# Designing a nanobody against a DinB-like protein

A phenylalanine on a helix is the landmark of the site explored here, on a DinB-like domain-containing protein from Flavobacteriales. The binder is a 113-residue nanobody, whose variable loops are called CDR1, CDR2 and CDR3.

Target sequence: MEESLQELVELTKRYHDYLITLDEDTVNESKEGKWSINEEIIHLVLSISPIIRALKMPKFQIRLLFGTASRPVYSFSEVEKIYREELGQGAVAPKYYEPKKNKFNTSKELYDKWLNKTLELEKLLNKWDQNDLDKVLLPHPSLGKLTISELVHFTLIHSKSHLLKVKNPETF

Starting nanobody: DVQLVESGGGLVQPGGSLRLSCAASESISDYDPVAWYRQGPGEQRELVAVITSGRKPSYADSVKGRFTISRDNAKNMVYLLMSNLRPEDTAVYYCNRLFADPWGQGTQVTVSS

Modelled complex:
Amino acid sequence: MEESLQELVELTKRYHDYLITLDEDTVNESKEGKWSINEEIIHLVLSISPIIRALKMPKFQIRLLFGTASRPVYSFSEVEKIYREELGQGAVAPKYYEPKKNKFNTSKELYDKWLNKTLELEKLLNKWDQNDLDKVLLPHPSLGKLTISELVHFTLIHSKSHLLKVKNPETF
Amino acid sequence: DVQLVESGGGLVQPGGSLRLSCAASESISDYDPVAWYRQGPGEQRELVAVITSGRKPSYADSVKGRFTISRDNAKNMVYLLMSNLRPEDTAVYYCNRLFADPWGQGTQVTVSS
């Protein structure tokens, strides 16, 4: 889990630095029913926010409601396979994860919010020991119950999938 | 724009029952999982019950055995049946997608003799 979290934070920082160099017309342009760059970032903010809210709950309440895993924790590659299979079955983001009109005065405010939420996620996760991260379950709308470690893998995989549509940074 | 609207609160005596309703403006499957929360006077909002499609509901210990969450997909409704109510169940009750914002106005439940 720690490697995926570190990569997510680093990737978000690199994209933040890249996105602030783009003009407003470029980041707000949408083509042929596809999301604009800013709509992709809004979607990522919407996707991470429920995880942050869940992690602010007392650990005992999370365990009471959703349990702990009896199975071995999935590896990054196993989570990636599960994500790909879900997409192949025609899974789409629930309607409430679709980007809404931007409430930010500037694109930089959006990118700052995205970075700040990613840093908040890191701060919350650093308070957890690794055994709890590998055992404590949260529900995912399309993937079922996943451990917190598996949700971090998913967050990185999902973010990369959408950032490929944004393109550069030059390397992942 | 997708909304969940709470109703069915009121004043009830200890030991009484109420059924709260949560109405979806669109297909209830777009809101899965659905949760009921409550917030008592001067307290933080707490998770009370969760219903996930195709799985048994989950409950907070304080309400287990007394509250029942259910869904009716044909009517786009989620319900919270509250039985054997106690004064400590007095709160504003909210329904929403699990861990989602924003919150509605909720529905007041008051348990008092």

All structures and changes in binding described here come from computation, not from experiments. Residues are numbered sequentially along each chain, not by an antibody scheme. Each step mutates the current lead, meaning the best design so far. At first this is the starting nanobody, which cannot be placed reliably on the target.

## Step 1: S58A and D101E

With S58A and D101E, the nanobody is predicted to end up binding worse. CDR2 loses a hydroxyl and an acidic side chain in CDR3 grows longer. Neither version has a dependable pose to explain the loss, and the pair is dropped.

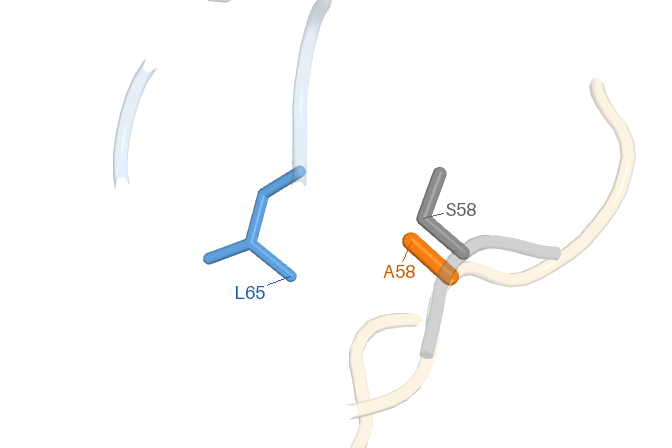
S58A beside target Leu65, with the old side chain in gray, the new one in orange and the target residue in blue. Only one of the repeated predictions is pictured each time, with dashes for its possible hydrogen bonds; the text goes by what most predictions agree on, which may be fewer bonds.

## Step 2: R55N, S58F and Y59T

When R55N, S58F and Y59T enter the current lead, predicted binding weakens. CDR2 gives up a positive charge, gains one aromatic ring and loses another. Its placement stays uncertain, and none of the mutations is kept.

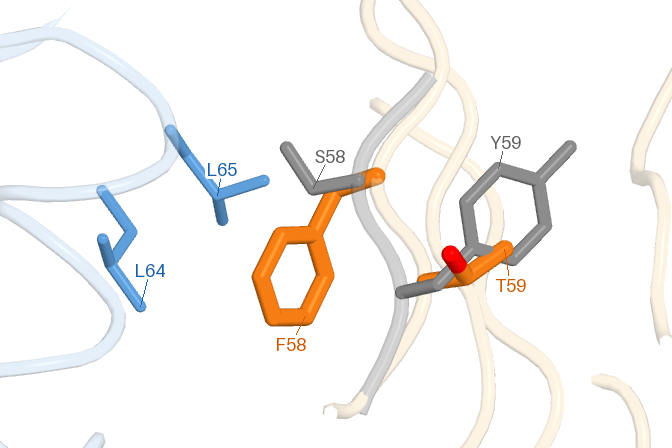
S58F and Y59T near target Leu64 and Leu65, with the old binder overlaid on the new pose.

## Step 3: E26G and F99L

Against the current lead, E26G with F99L is modelled as weaker. Glycine removes an acid from CDR1, and leucine replaces an aromatic ring in CDR3. The variant is discarded, with no trustworthy contacts to show which change matters.

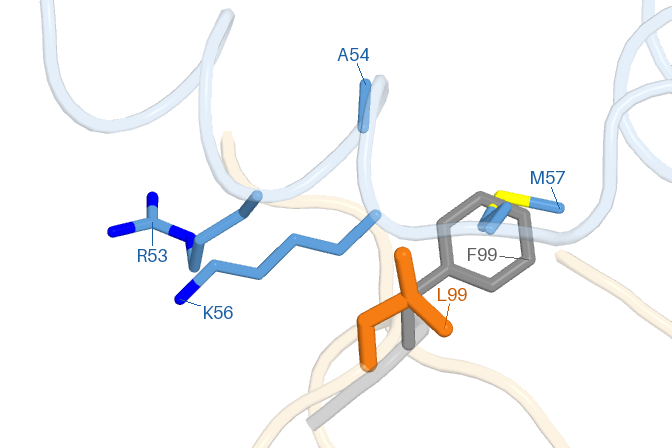
F99L near target Arg53, Ala54, Lys56 and Met57, with the old binder overlaid on the new pose.

## Step 4: V50Y and D101E

As a variant of the current lead, V50Y with D101E is a weaker predicted binder. A bulky tyrosine in CDR2 and a longer acid in CDR3 leave the pose unresolved, so the starting design stays.

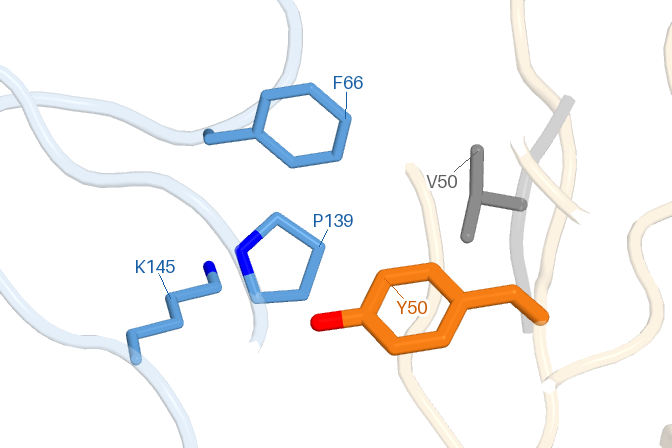
V50Y with target Phe66, Pro139 and Lys145.

## Step 5: D30G and V50S

The variant carrying D30G and V50S behaves as a poorer binder in the prediction. CDR1 loses a charge and a hydrophobic CDR2 position turns polar. No clear interface emerges to account for the result, and both are set aside.

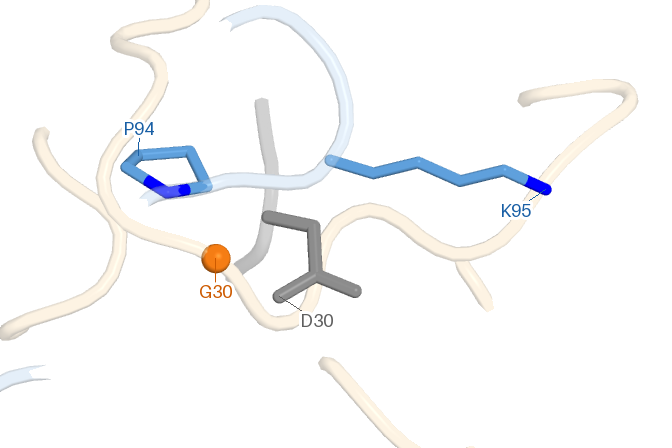
D30G with target Pro94 and Lys95.

## Step 6: P33G, L98Y and D101S

For P33G, L98Y and D101S, the computed verdict is detrimental. Glycine in place of proline may loosen CDR1, while CDR3 gains a ring and loses an acid. Without a settled pose the cause remains open, and the current lead stands.

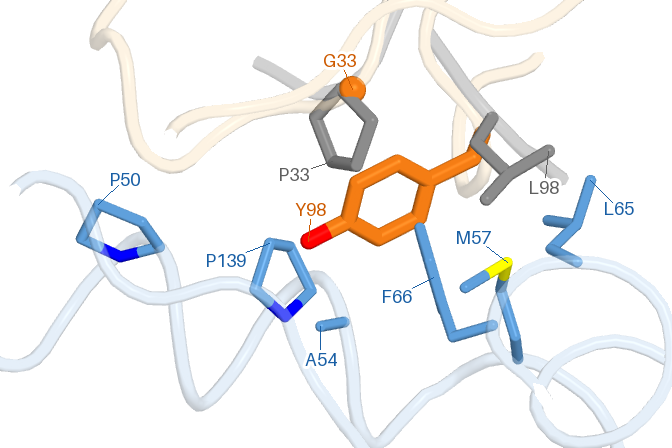
L98Y and P33G near target Met57, Leu65, Phe66 and Pro139, with the old binder overlaid on the new pose.

## Step 7: Y31L, T52M and D101E

With Y31L, T52M and D101E, the nanobody is predicted to bind better, and the variant becomes the current lead. A definite pose appears. In CDR3, Glu101 forms a salt bridge with target Arg53. In CDR2, Met52 rests against target Pro139, and in CDR1, Leu31 grazes target Tyr96.

Methionine's flexible, nonpolar chain plausibly suits a proline ring, and glutamate reaches farther than aspartate. However, D101E is also part of the losing variants in steps 1 and 4, so the credit belongs to the combination.

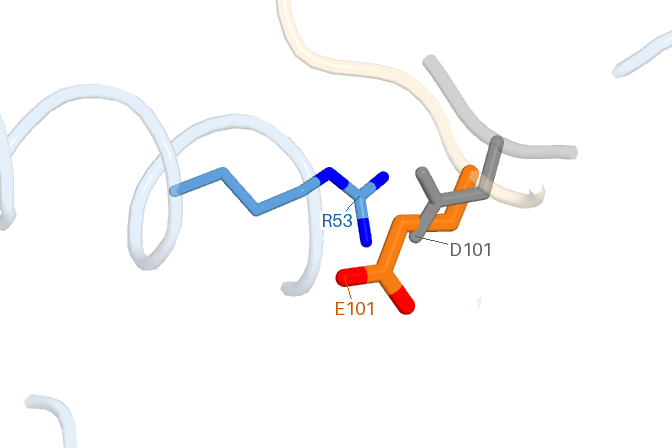
D101E with target Arg53.

## Step 8: V50I and S58V

Introducing V50I and S58V weakens predicted binding, and the pose becomes unreliable. In the current lead, Val50 lies against target Phe66, and Ser58 hydrogen-bonds to the backbone of target Leu65. Both replacements are larger, so they may crowd CDR2 against this helix. Neither is retained.

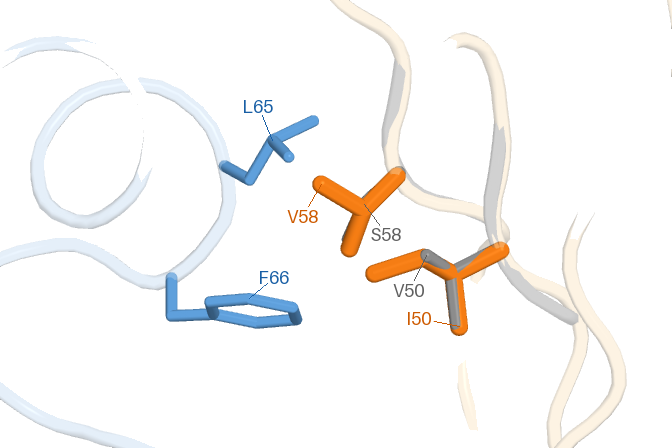
S58V and V50I near target Leu65 and Phe66, with the variant superposed on the earlier design's pose.

## Step 9: R55E and S58A

Compared with the current lead, R55E with S58A is predicted to be far stronger, and both carry forward. The binder's Arg55 holds a positive charge next to the positive Lys145 of the target, whereas Glu55 forms a salt bridge with it. Ala58 gives up serine's hydrogen bond but stays in contact with target Leu65.

Relief of the charge repulsion is a likely contributor, although the paired change does not separate it from the effect of alanine.

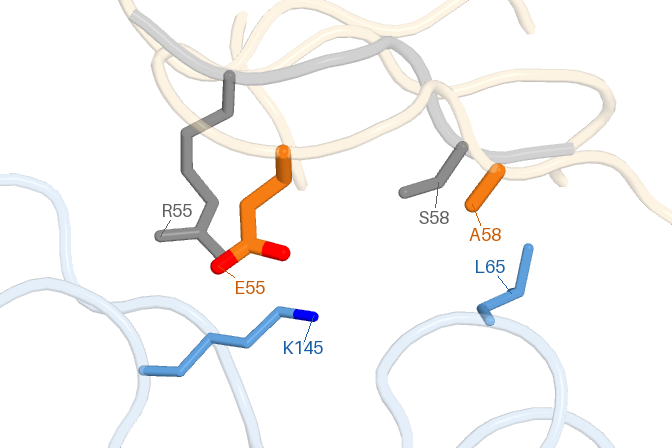
R55E and S58A with target Lys145 and Leu65.

## Step 10: R97Y and A100R

The R97Y and A100R version of the current lead is expected to be a far weaker binder. Arg97 in CDR3 leans on target Tyr96, while Tyr97 in its place finds no stable partner. The new Arg100 reaches the target's Tyr96 and Tyr97, and binder Met52 picks up target Pro139. These contacts apparently do not make up for the changes to CDR3, and the variant is dropped.

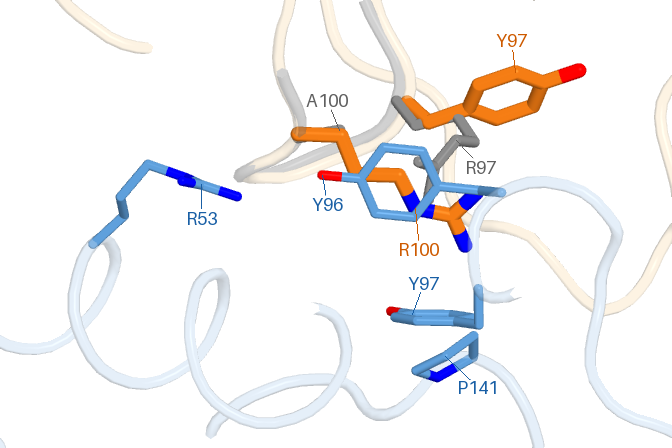
A100R and R97Y with target Arg53, Tyr96, Tyr97 and Pro141.

## Step 11: E55W, R97Y and F99N

The variant with E55W, R97Y and F99N behaves as a severely compromised binder when modelled, and it docks differently. In the current lead, Phe99 nestles among target Pro50, Arg53, Ala54, Met57 and Phe66. The polar Asn99 instead touches target Pro58 and hydrogen-bonds to target Gln61.

Trp55 loses the salt bridge to target Lys145 and takes over part of the vacated surface, including target Pro50 and Ala54. Binder Tyr97 again has no lasting contact. Removing the phenylalanine may cost the pose its anchor, though the three effects are entangled. The current lead is unchanged.

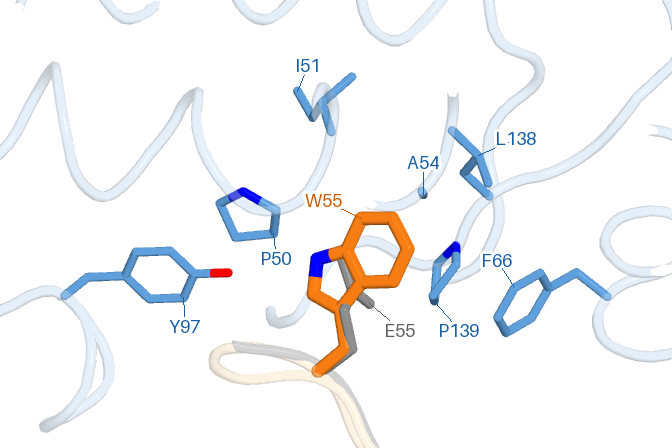
E55W near target Pro50, Ile51, Ala54, Leu138 and Pro139, with the old binder overlaid on the new pose.

## Step 12: E26D and M52F

The prediction for E26D with M52F is unfavorable. Binder Glu26 makes a salt bridge with target Lys95 that Asp26 lacks, probably because it is shorter. Phe52 keeps methionine's contact with target Phe66 and adds target Pro139, but binder Val50 loses its hold on Phe66. The rigid ring may displace its neighbor. Both mutations are left behind.

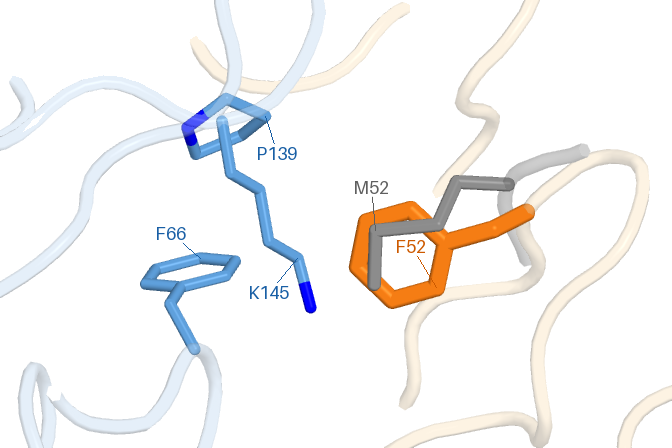
M52F with target Phe66, Pro139 and Lys145.

## Step 13: L31F and A58T

With L31F and A58T, the nanobody ends up with worse predicted binding. Phe31 only brushes target Tyr96, where leucine sits more closely. Thr58 restores the hydrogen bond to the backbone of target Leu65.

Elsewhere, binder Leu47 leaves target Met57, and binder Met52 shifts from target Phe66 to Pro139. The hydrogen bond seems not to repay the disturbed packing, and the current lead stays.

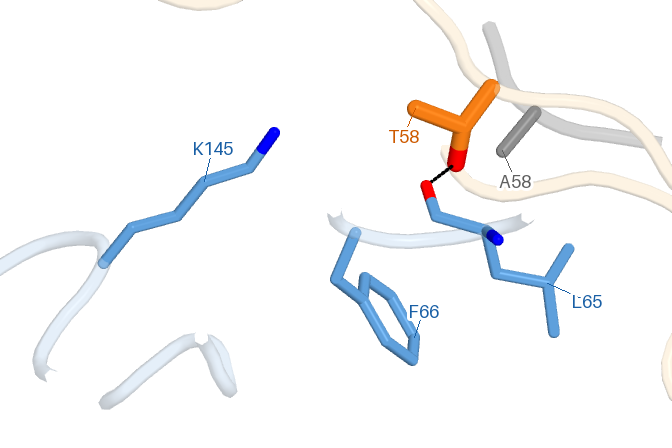
A58T with target Leu65, Phe66 and Lys145.

## Step 14: S29D and E55N

When S29D and E55N are introduced, modelled binding is greatly weakened and no reliable pose remains. Neutral asparagine cannot reproduce the salt bridge from Glu55 to target Lys145. Binder Ser29 has no persistent target contact, so the contacts say little about an acid there. The loss cannot be assigned to either mutation, and both are discarded.

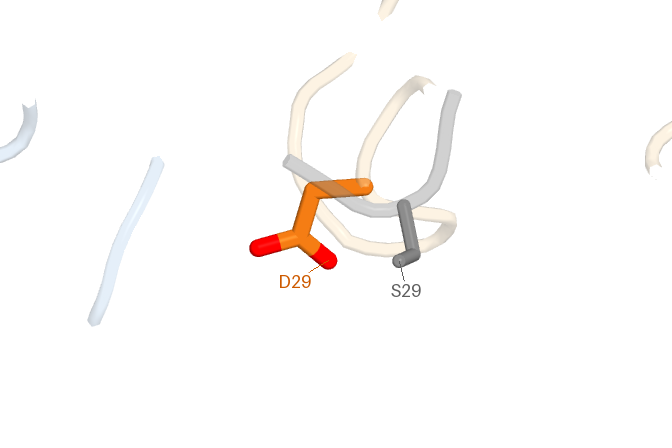
S29D, with the variant superposed on the earlier design's pose and no target residue near enough to draw.

## Step 15: P33I and V34L

Set against the current lead, P33I with V34L is computed to be stronger, and both CDR1 mutations are adopted. Binder Pro33 touches target Pro139, while Ile33 spans both Pro139 and Pro141. A branched hydrocarbon plausibly covers these nonpolar rings better.

Position 34 makes no consistent contact before or after, so any contribution is presumably indirect. Binder Leu31, Met52 and Ala100 also gain contacts, with target Ser142, Pro139 and Tyr96 respectively.

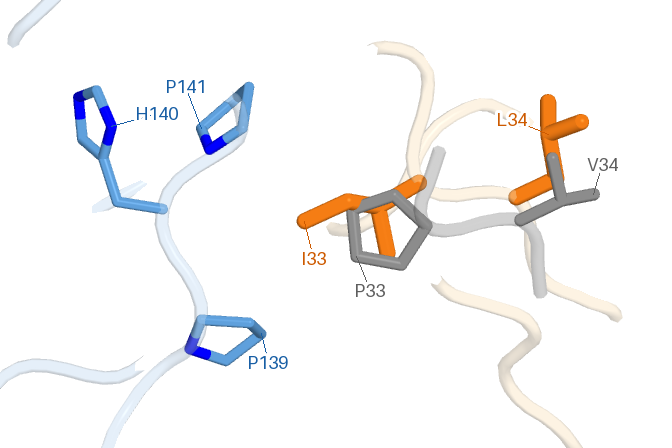
P33I and V34L with target Pro139, His140 and Pro141.

## Step 16: S29T and K56R

As a variant of the current lead, S29T with K56R is predicted to bind about equally well. Both swaps preserve the character of the side chain, and neither position engages the target steadily, which fits the neutral result. They are not carried forward.

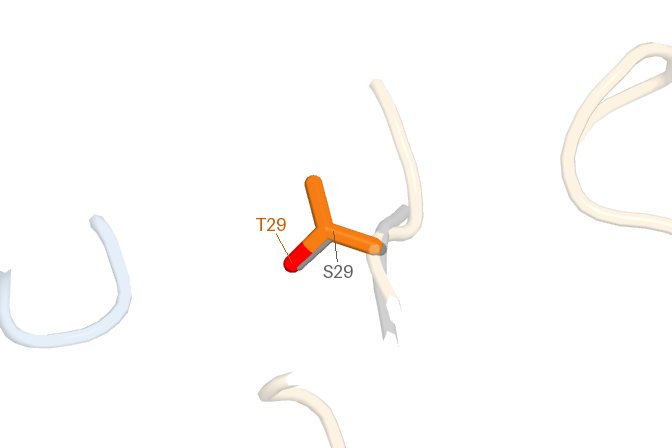
S29T, with no target residue near enough to draw.

## Step 17: D32E, V50I and F99L

The variant combining D32E, V50I and F99L is modelled as a much poorer binder and loses its defined pose. In the current lead, Asp32 just reaches target Pro94, Val50 meets target Phe66, and Phe99 fits among target Pro50, Arg53, Ala54, Met57, Phe66 and Leu138.

Leucine may fill that space less well than phenylalanine. Yet V50I also accompanies a lost pose in step 8, so F99L cannot take the blame alone. All three are rejected.

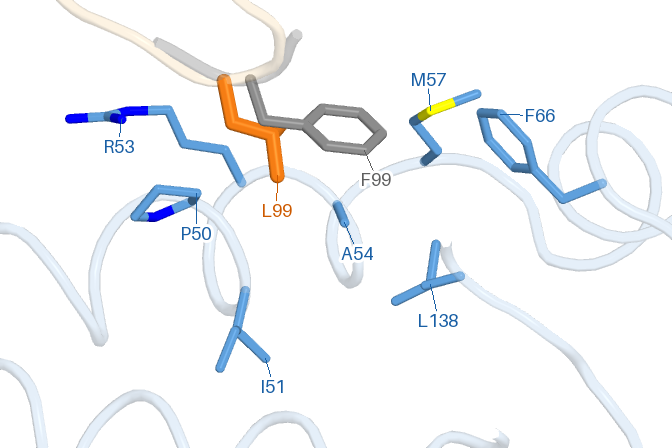
F99L among target Pro50, Arg53, Ala54, Met57, Phe66 and Leu138, with the variant superposed on the earlier design's pose.

## Step 18: S29T, E55N and K56R

For S29T, E55N and K56R, the predicted effect is about neutral, and the current lead is kept. Asn55 loses the salt bridge to target Lys145, and binder Phe99 slips off target Phe66.

This variant differs from that of step 16 only by E55N, so the bridge looks dispensable in this background. That suggests that removing Arg55 may matter more in step 9 than adding an acid. The collapse in step 14 may in turn depend on S29D or on the different residues at binder positions 33, 34 and 56.

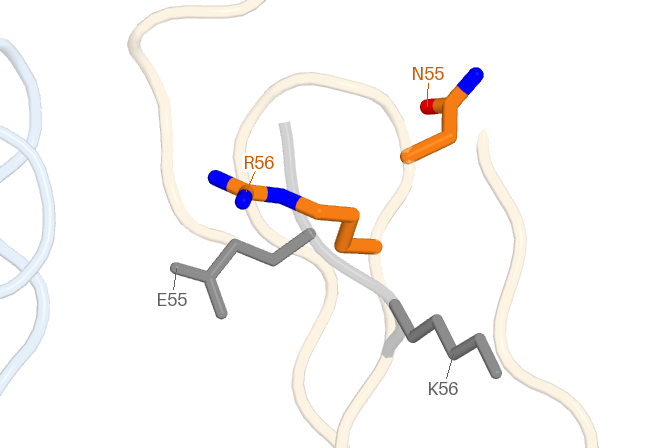
E55N and K56R, with the old binder overlaid on the new pose and no target residue near enough to draw.

## The best design and what the target favors

The best design is the one from step 15, which is predicted to bind far better than the start. It carries Y31L, P33I, V34L, T52M, R55E, S58A and D101E, and its interface is modelled with confidence.

Final nanobody: DVQLVESGGGLVQPGGSLRLSCAASESISDLDILAWYRQGPGEQRELVAVIMSGEKPAYADSVKGRFTISRDNAKNMVYLLMSNLRPEDTAVYYCNRLFAEPWGQGTQVTVSS

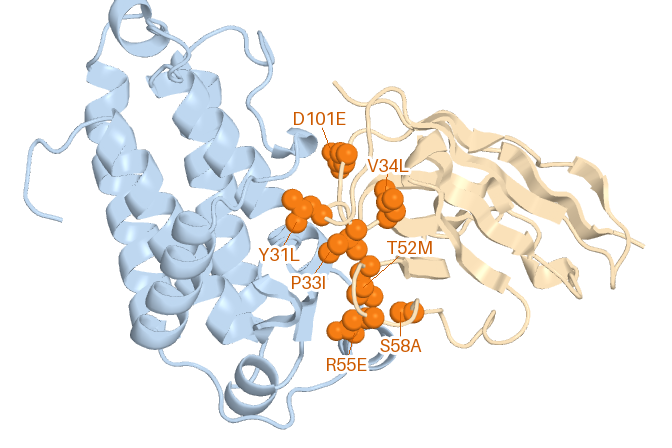
The whole final complex, with the target in pale blue, the binder in pale orange and side chains that differ from the start as orange spheres.

The predictions favor a hydrophobic core around target Phe66. An aromatic Phe99 in CDR3 lies among the target's helical residues, supported by binder Leu98, a compact Val50 and a flexible Met52. On one flank, the binder's small Ala58 and framework Leu47 meet target Leu65. On the other, an aliphatic Ile33 covers target Pro139 and Pro141, and binder Leu31 touches target Ser142.

Around this core, they favor compatible charges. Binder Glu101 pairs with target Arg53, binder Asp1 pairs with target Lys100, and binder Arg97 rests on target Tyr96. Opposite target Lys145, position 55 suits glutamate and can tolerate neutral asparagine in at least one background.

The predictions argue against a positive charge facing that lysine, a smaller or polar replacement for binder Phe99, tyrosine at binder position 97, and extra bulk at binder positions 31, 50, 52 or 58. Each of these cautions is inferred from mutations made in combination.